A tryptophan in a loop of the target, a DUF1018 domain-containing protein from Campylobacter, was the landmark of this site: all three helices of the starting 63-residue minibinder touched it.

Target sequence: MTKKQRLLRNSLLARIHLHPFYKSAFEVGAWSEFLENSFKTNSSANLSIKELILLLDIMNGKDAIIDEIDYKGRARLNPNLATQKQITKCLSLKDELNYSDAKFREFVFKNTKKMLWKLEMINSFTKGELSKLISIMSKIKAWRDKR

Starting binder: MTRYEIQVRKLSAVLSALANKEDEKAKKEGRSPLEAMEAAEEKLLEKFPDLIKQVEKEEKKEQ

Co-folded model of the target and the binder:
């Protein structure tokens, strides 16, 4: 890494750490989770210069052009998101169990420690989180079907 | 990744972190997880109103 690249990298890290979103997210303990879900890392120190520029664009609310695949798998924002099949199955089970949106939101928080602001935000959940919800709801349905 | 999906991810991380902090307090005070969720939503509206507005703005673009 050249001296010029090192200076640029340090400038980007400083801008990230001074950003209002970083300060607010770090204060409430959300920063590491946001990074992990966005870049598969819990520290901005592990990001390339290209990824740091992208992160700042995201933090500033700009359009983020994400290369779907860097050959080395970097610059991906959603590598572990739940599949559409999982989401469809989970919502089908919600309907089969006759859960209101309010009850479903409470159920999701209790079992994943994640909040849904709106039902559509289920699309931001991981494969693991959806698998857990589906497993639990399937057990509940089986018990109800047996009286 | 769309701009809508990016904003939703930011909101989800913040709201969930707030809710978990409120749930820790609720457990100690004998309050329900639902009360913790409500408190987290109030704090989100108070401290992150621009994030909510941005999510709503991007959602309308995807109609």
């Amino acid at each position: 890494m050249t001296k010029k690249q090192r200076l640029l990298r340090n400038s980007l890290l400083a801008r990230i750490h001074l950003h209002p979103f970083y300060k607010s997210a770090f204060e409430v303990g959300a920063w590491s989770e946001f990074l992990e879900n966005s870049f598969k890392t819990n520290s901005s120190a592990n990001l390339s210069i290209k990824e740091l520029i992208l992160l700042l664009d995201i933090m500033n609310g700009k359009d983020a052009i994400i290369d779907e695949i860097d050959y080395k798998g970097r610059a991906r924002l959603n590598p572990n998101l739940a599949t559409q099949k999982q989401i469809t199955k989970c919502l089908s089970l919600k309907d089969e169990l006759n859960y209101s949106d309010a009850k479903f939101r409470e159920f999701v928080f209790k079992n994943t420690k994640k909040m849904l602001w709106k039902l559509e935000m289920i699309n931001s959940f991981t494969k693991g989180e959806l698998s857990k919800l589906i497993s639990i709801m399937s057990k509940i349905k089986a018990w109800r079907d047996k009286r | 990744m769309t701009r809508y999906e990016i904003q939703v991810r930011k909101l989800s991380a913040v709201l969930s972190a707030l809710a978990n902090k409120e749930d820790e307090k609720a457990k100690k005070e004998g309050r329900s997880p639902l009360e913790a969720m409500e408190a987290a939503e109030e704090k989100l509206l108070e401290k992150f109103p621009d994030l909510i507005k941005q999510v709503e703005k991007e959602e309308k673009k995807e109609q």

That tryptophan, W117, lay against binder L11, L15, E41, L44, L45 and I52. The binder's first helix also ran past target F21, F34, M115 and M121, while its second met target F109. All structures and binding effects described here were computed, not measured in a laboratory.

## Candidate 1: V8I+P33I

V8I+P33I was a predicted improvement on the starting design. In the first helix, I8 kept valine's contact with target M121. In the second, proline had touched only target K110, whereas I33 also reached E106 and F109. This broader packing may explain the gain, though neither mutation was tried alone. Both were carried forward.

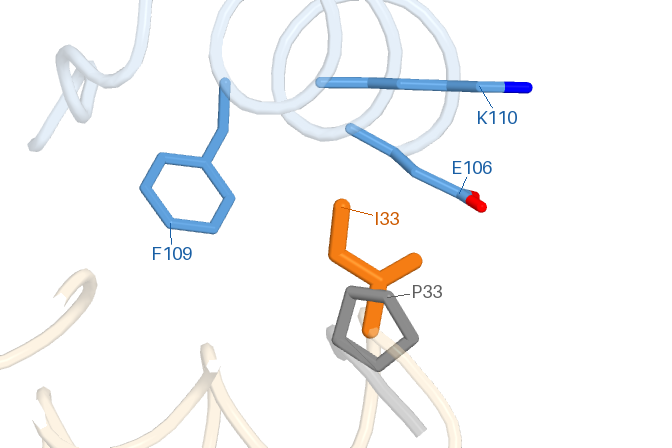
P33I beside target E106, F109 and K110, with the old side chain gray, the new one orange and target residues blue. These views use one predicted model apiece and draw its polar contacts as dashes; the text goes by what most predictions agree on, which may be fewer bonds.

## Candidate 2: S16N

Carrying S16N, the binder was essentially unchanged in predicted binding. Asparagine preserved this first-helix position's hydrogen bond to the target M115 backbone, added one to target E33 and touched K114. New polar contacts may only have repaid the cost of displacing water, and serine stayed.

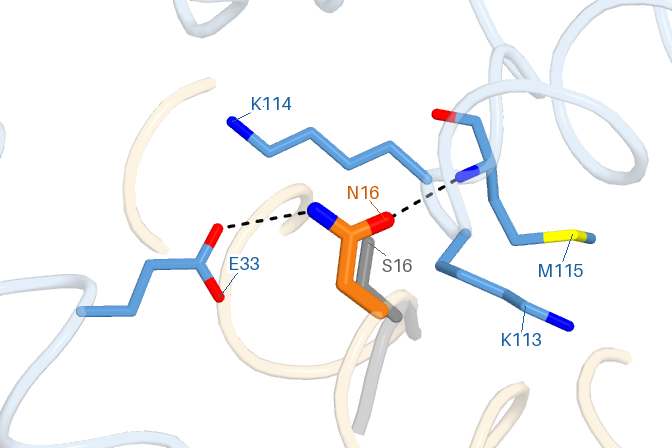
S16N with target E33, K113, K114 and M115.

## Candidate 3: R9L

R9L made no appreciable difference to modelled binding. The first helix exchanged a hydrogen bond to the target N37 backbone for nonpolar contact with target L77, apparently an even trade. Arginine was retained.

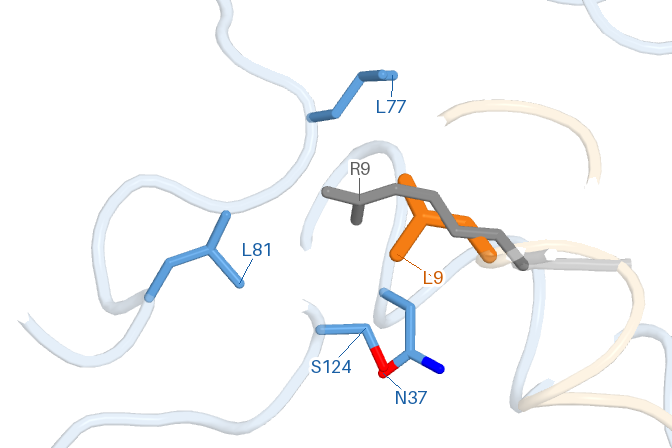
R9L with target N37, L77, L81 and S124.

## Candidate 4: R3D+S12K

The prediction for R3D+S12K was far poorer binding. Early in the first helix, R3 had formed a salt bridge with target D63 and a hydrogen bond to the G61 backbone, while binder S12 had only grazed the target. The candidate could not be placed reliably and was dropped. Repulsion between aspartate and target D63 was plausible, but lysine's share was unknown.

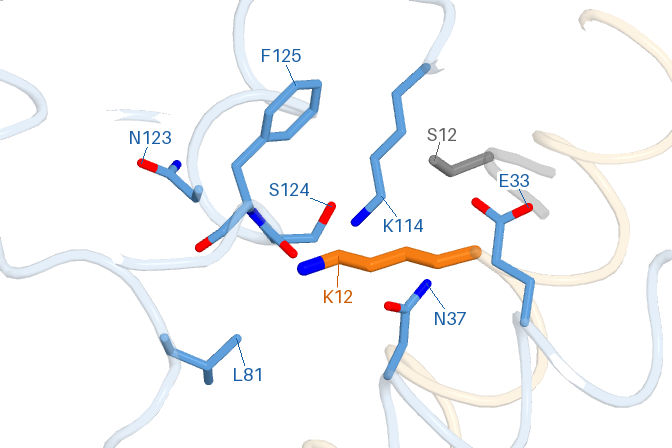
S12K laid onto the earlier design's pose, near target E33, N37, K114, S124 and F125.

## Candidate 5: R3E+A19W

After R3E+A19W, the target was expected to be bound far more weakly than by the best design so far. No dependable arrangement emerged. Glutamate reversed the charge facing target D63, and tryptophan replaced a small first-helix side chain resting against target F109 and M115. Repulsion, crowding or both could have been responsible.

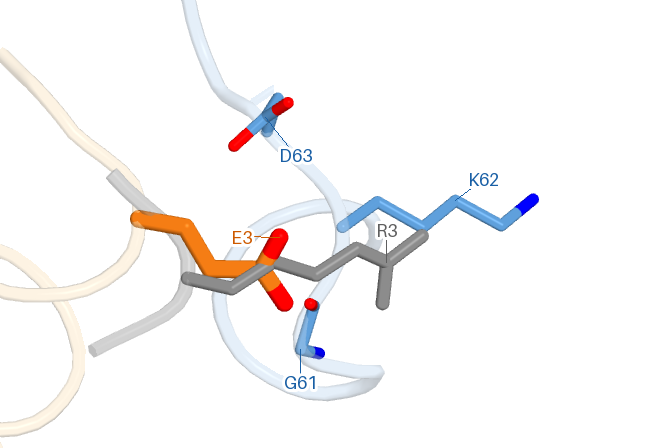
R3E with target G61, K62 and D63.

## Candidate 6: Y4R

Y4R represented no real predicted change from the best design so far. In the first helix, tyrosine's hydrogen bond to target E120 became a salt bridge from arginine. One polar partner seemed to serve as well as the other, and tyrosine remained.

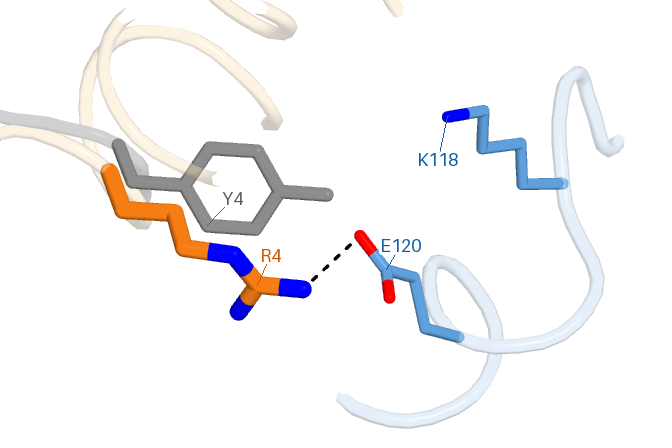
Y4R with target K118 and E120.

## Candidate 7: A13F

With A13F, the binder's computed affinity stayed about the same. Midway along the first helix, alanine had touched target E33 and F34, and the ring extended this contact to N37. The extra bulk appeared to be tolerated without benefit and was not kept.

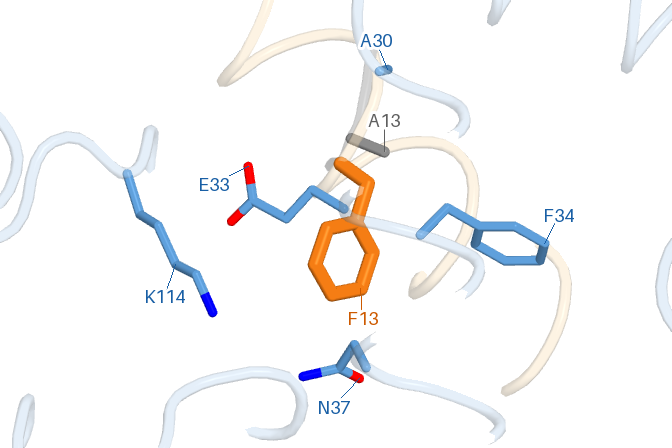
A13F with target A30, E33, F34, N37 and K114.

## Candidate 8: V14L+A19H

V14L+A19H made the binder far weaker in prediction, leaving its position on the target uncertain. V14 had only brushed target F21 and A30, while A19 had sat against target F109 and M115. Both mutations enlarged first-helix side chains, which suggested crowding without showing which was at fault.

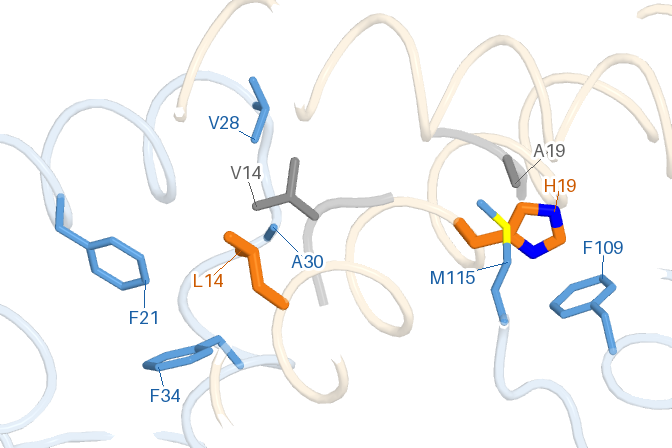
V14L+A19H with target F21, V28, A30, F34, F109 and M115.

## Candidate 9: K10Y

The computed result of K10Y was improved binding. In the first helix, lysine had lain against target F21 and F34 and hydrogen-bonded to the M59 backbone. Tyrosine kept both aromatic neighbours, added target A25 and bonded to the F21 backbone instead. A ring with a polar tip probably suited this nonpolar patch better than a flexible, charged chain. Y10 was carried forward.

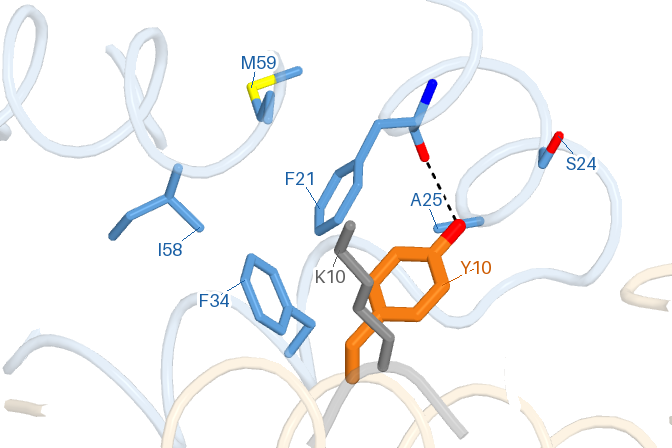
K10Y with target F21, S24, A25, F34, I58 and M59.

## Candidate 10: I8A+A13I

Following I8A+A13I, the target was predicted to be bound less well. A8 still touched target M121 but no longer E120, and I13 exchanged target F34 for N37. Nearby, binder Y10 lost its hydrogen bond. Either reduced packing at position 8 or a branched side chain at 13 might have unsettled the helix.

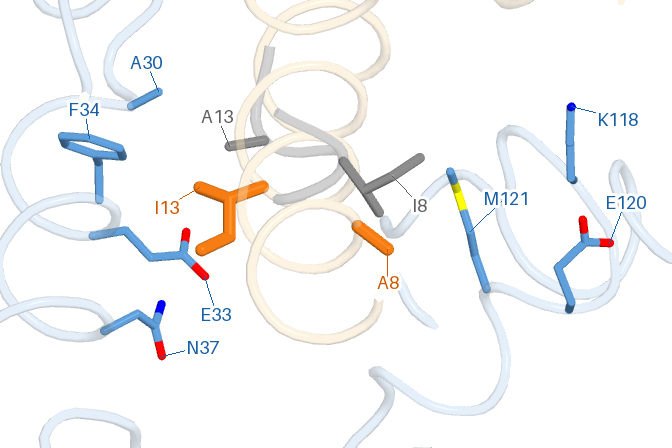
I8A+A13I with target E33, F34, N37, E120 and M121.

## Candidate 11: Y10T

Y10T was a predicted regression from the best design so far. Threonine still met target F21 and F34 but gave up A25 and the hydrogen bond to the F21 backbone. Its hydroxyl presumably sat on too short a side chain to stand in for tyrosine's.

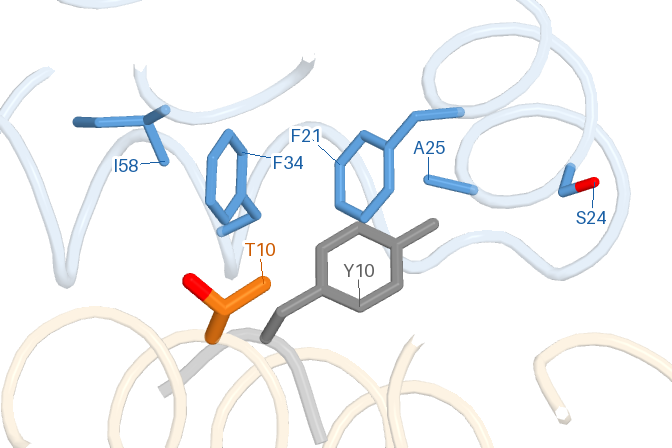
Y10T with target F21, S24, A25, F34 and I58.

## Candidate 12: Y10H+A13L

Carrying Y10H+A13L, the binder was impaired in modelled binding. Histidine made no lasting contact where tyrosine had engaged target F21, A25 and F34, and L13 kept target F34 but not E33. The smaller, more polar ring was a likely cause, although leucine may have contributed.

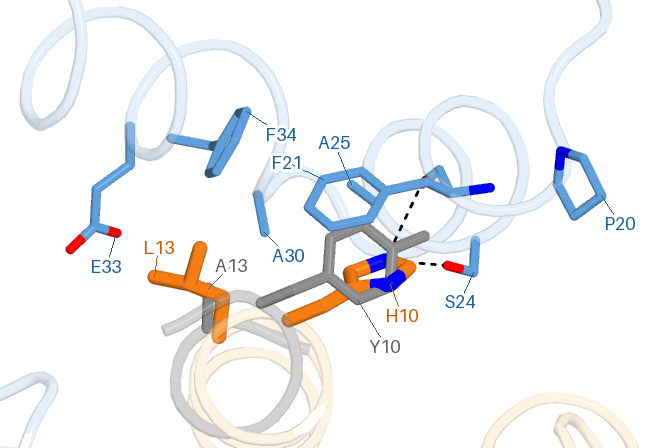
Y10H+A13L with target F21, S24, A25, E33 and F34.

## Candidate 13: D23Q

D23Q weakened predicted binding. Late in the first helix, aspartate and glutamine both lay against target F109. Elsewhere, some contacts formed and others lapsed, including that of binder E41 with target W117, but these shifts offered no clear explanation.

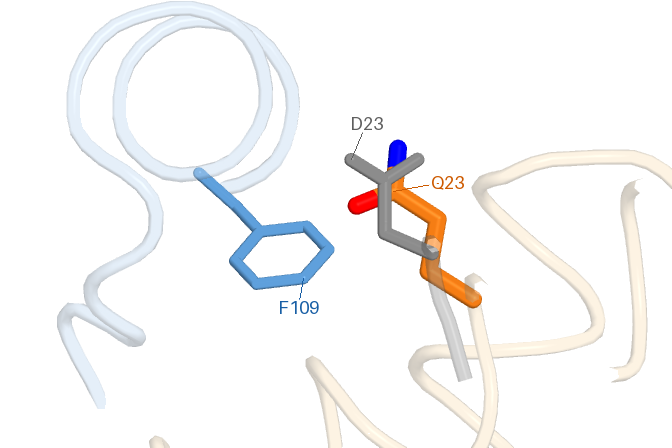
D23Q beside target F109.

## Candidate 14: R3E

For R3E alone, the prediction was poorer binding. Arginine's salt bridge with target D63 and hydrogen bond to the G61 backbone disappeared. Glutamate found target I58 and I66, but placed its negative charge near D63, a repulsion that could also have affected both earlier candidates with an acid here.

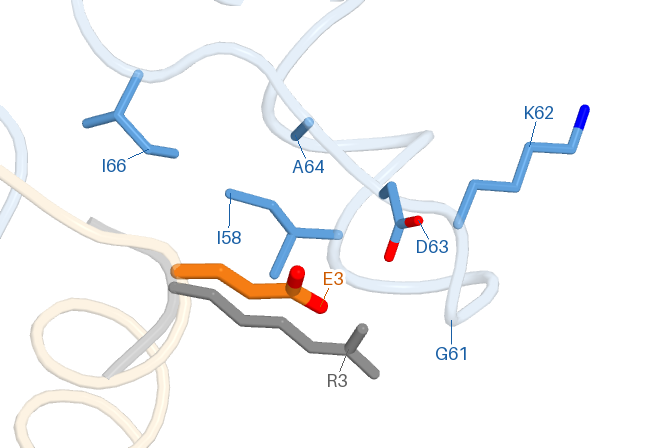
R3E with target I58, G61, D63 and I66.

## Candidate 15: S12R

After S12R, the target was expected to be bound better than by the best design so far. Serine had touched target M121, whereas arginine reached from the first helix to form salt bridges with target E33 and E129. These apparently outweighed both its approach to the positive target K114 and the loss of binder R3's bridge to target D63. Lysine here had been tried only alongside R3D, so it gave no clean comparison. R12 was carried forward.

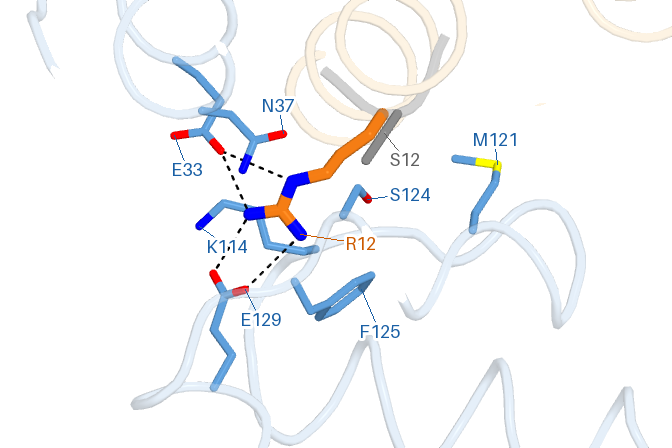
S12R with target E33, K114, M121 and E129.

## Candidate 16: L15A

L15A was a large predicted step back from the best design so far, and yielded no trustworthy model of the complex. In the first helix, leucine had nestled against target M115 and W117. Alanine's methyl group was probably too small to cover that nonpolar surface.

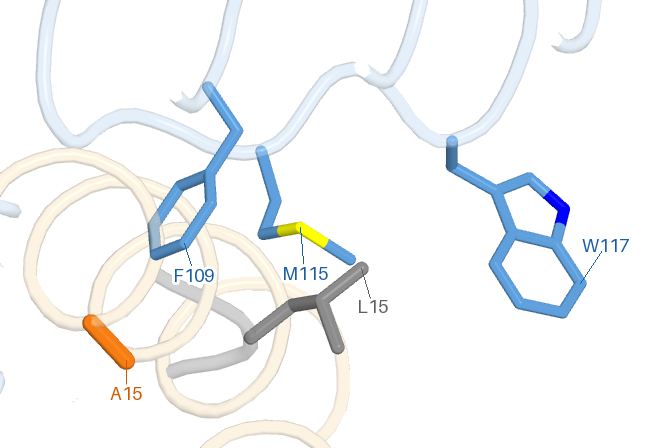
L15A laid onto the earlier design's pose, with target F109, M115 and W117.

## Candidate 17: L44R

With L44R, the binder was severely impaired in predicted binding, and its placement was unresolved. Leucine in the second helix had rested against target W117. A long, charged replacement may have disrupted the nonpolar cluster around that ring, or the packing of the binder's own helices.

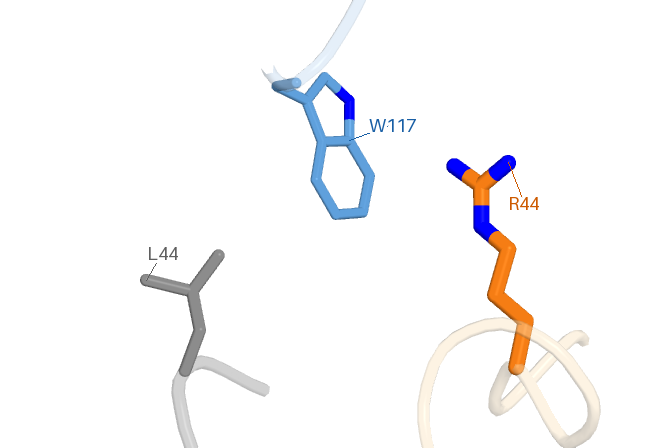
L44R laid onto the earlier design's pose, beside target W117.

## The final design

The best design overall carried V8I+K10Y+S12R+P33I. It was predicted to bind far better than the starting design, with a confidently modelled interface.

Final binder: MTRYEIQIRYLRAVLSALANKEDEKAKKEGRSILEAMEAAEEKLLEKFPDLIKQVEKEEKKEQ

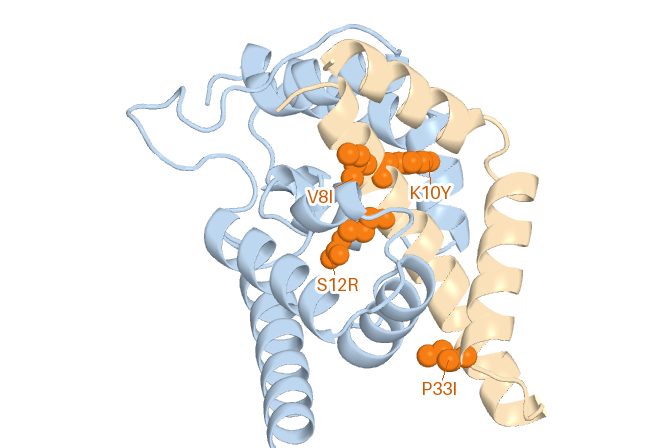
The final complex, with the target pale blue, the binder pale orange and the side chains that differ from the start as orange spheres.

## What this target wants from a binder

The predictions favored nonpolar cover for target M115 and W117, with leucines at binder positions 15 and 44. Along the first helix, they favored tyrosine at 10, meeting target F21, A25 and F34 and bonding to the backbone, and arginine at 12, within reach of target E33 and E129. Isoleucines at 8 and 33 helped as a pair, facing target M121 and the surface around F109 respectively.

The predictions went against shrinking binder L15, charging L44, shortening Y10, replacing D23 with glutamine, or placing an acid at position 3 near target D63. Alanine remained the safer choice at 19, although larger residues were tried only with other mutations. Substitutions at 4, 9, 13 and 16 brought no advantage even when they made new contacts, so an added contact was not by itself a sign of stronger predicted binding.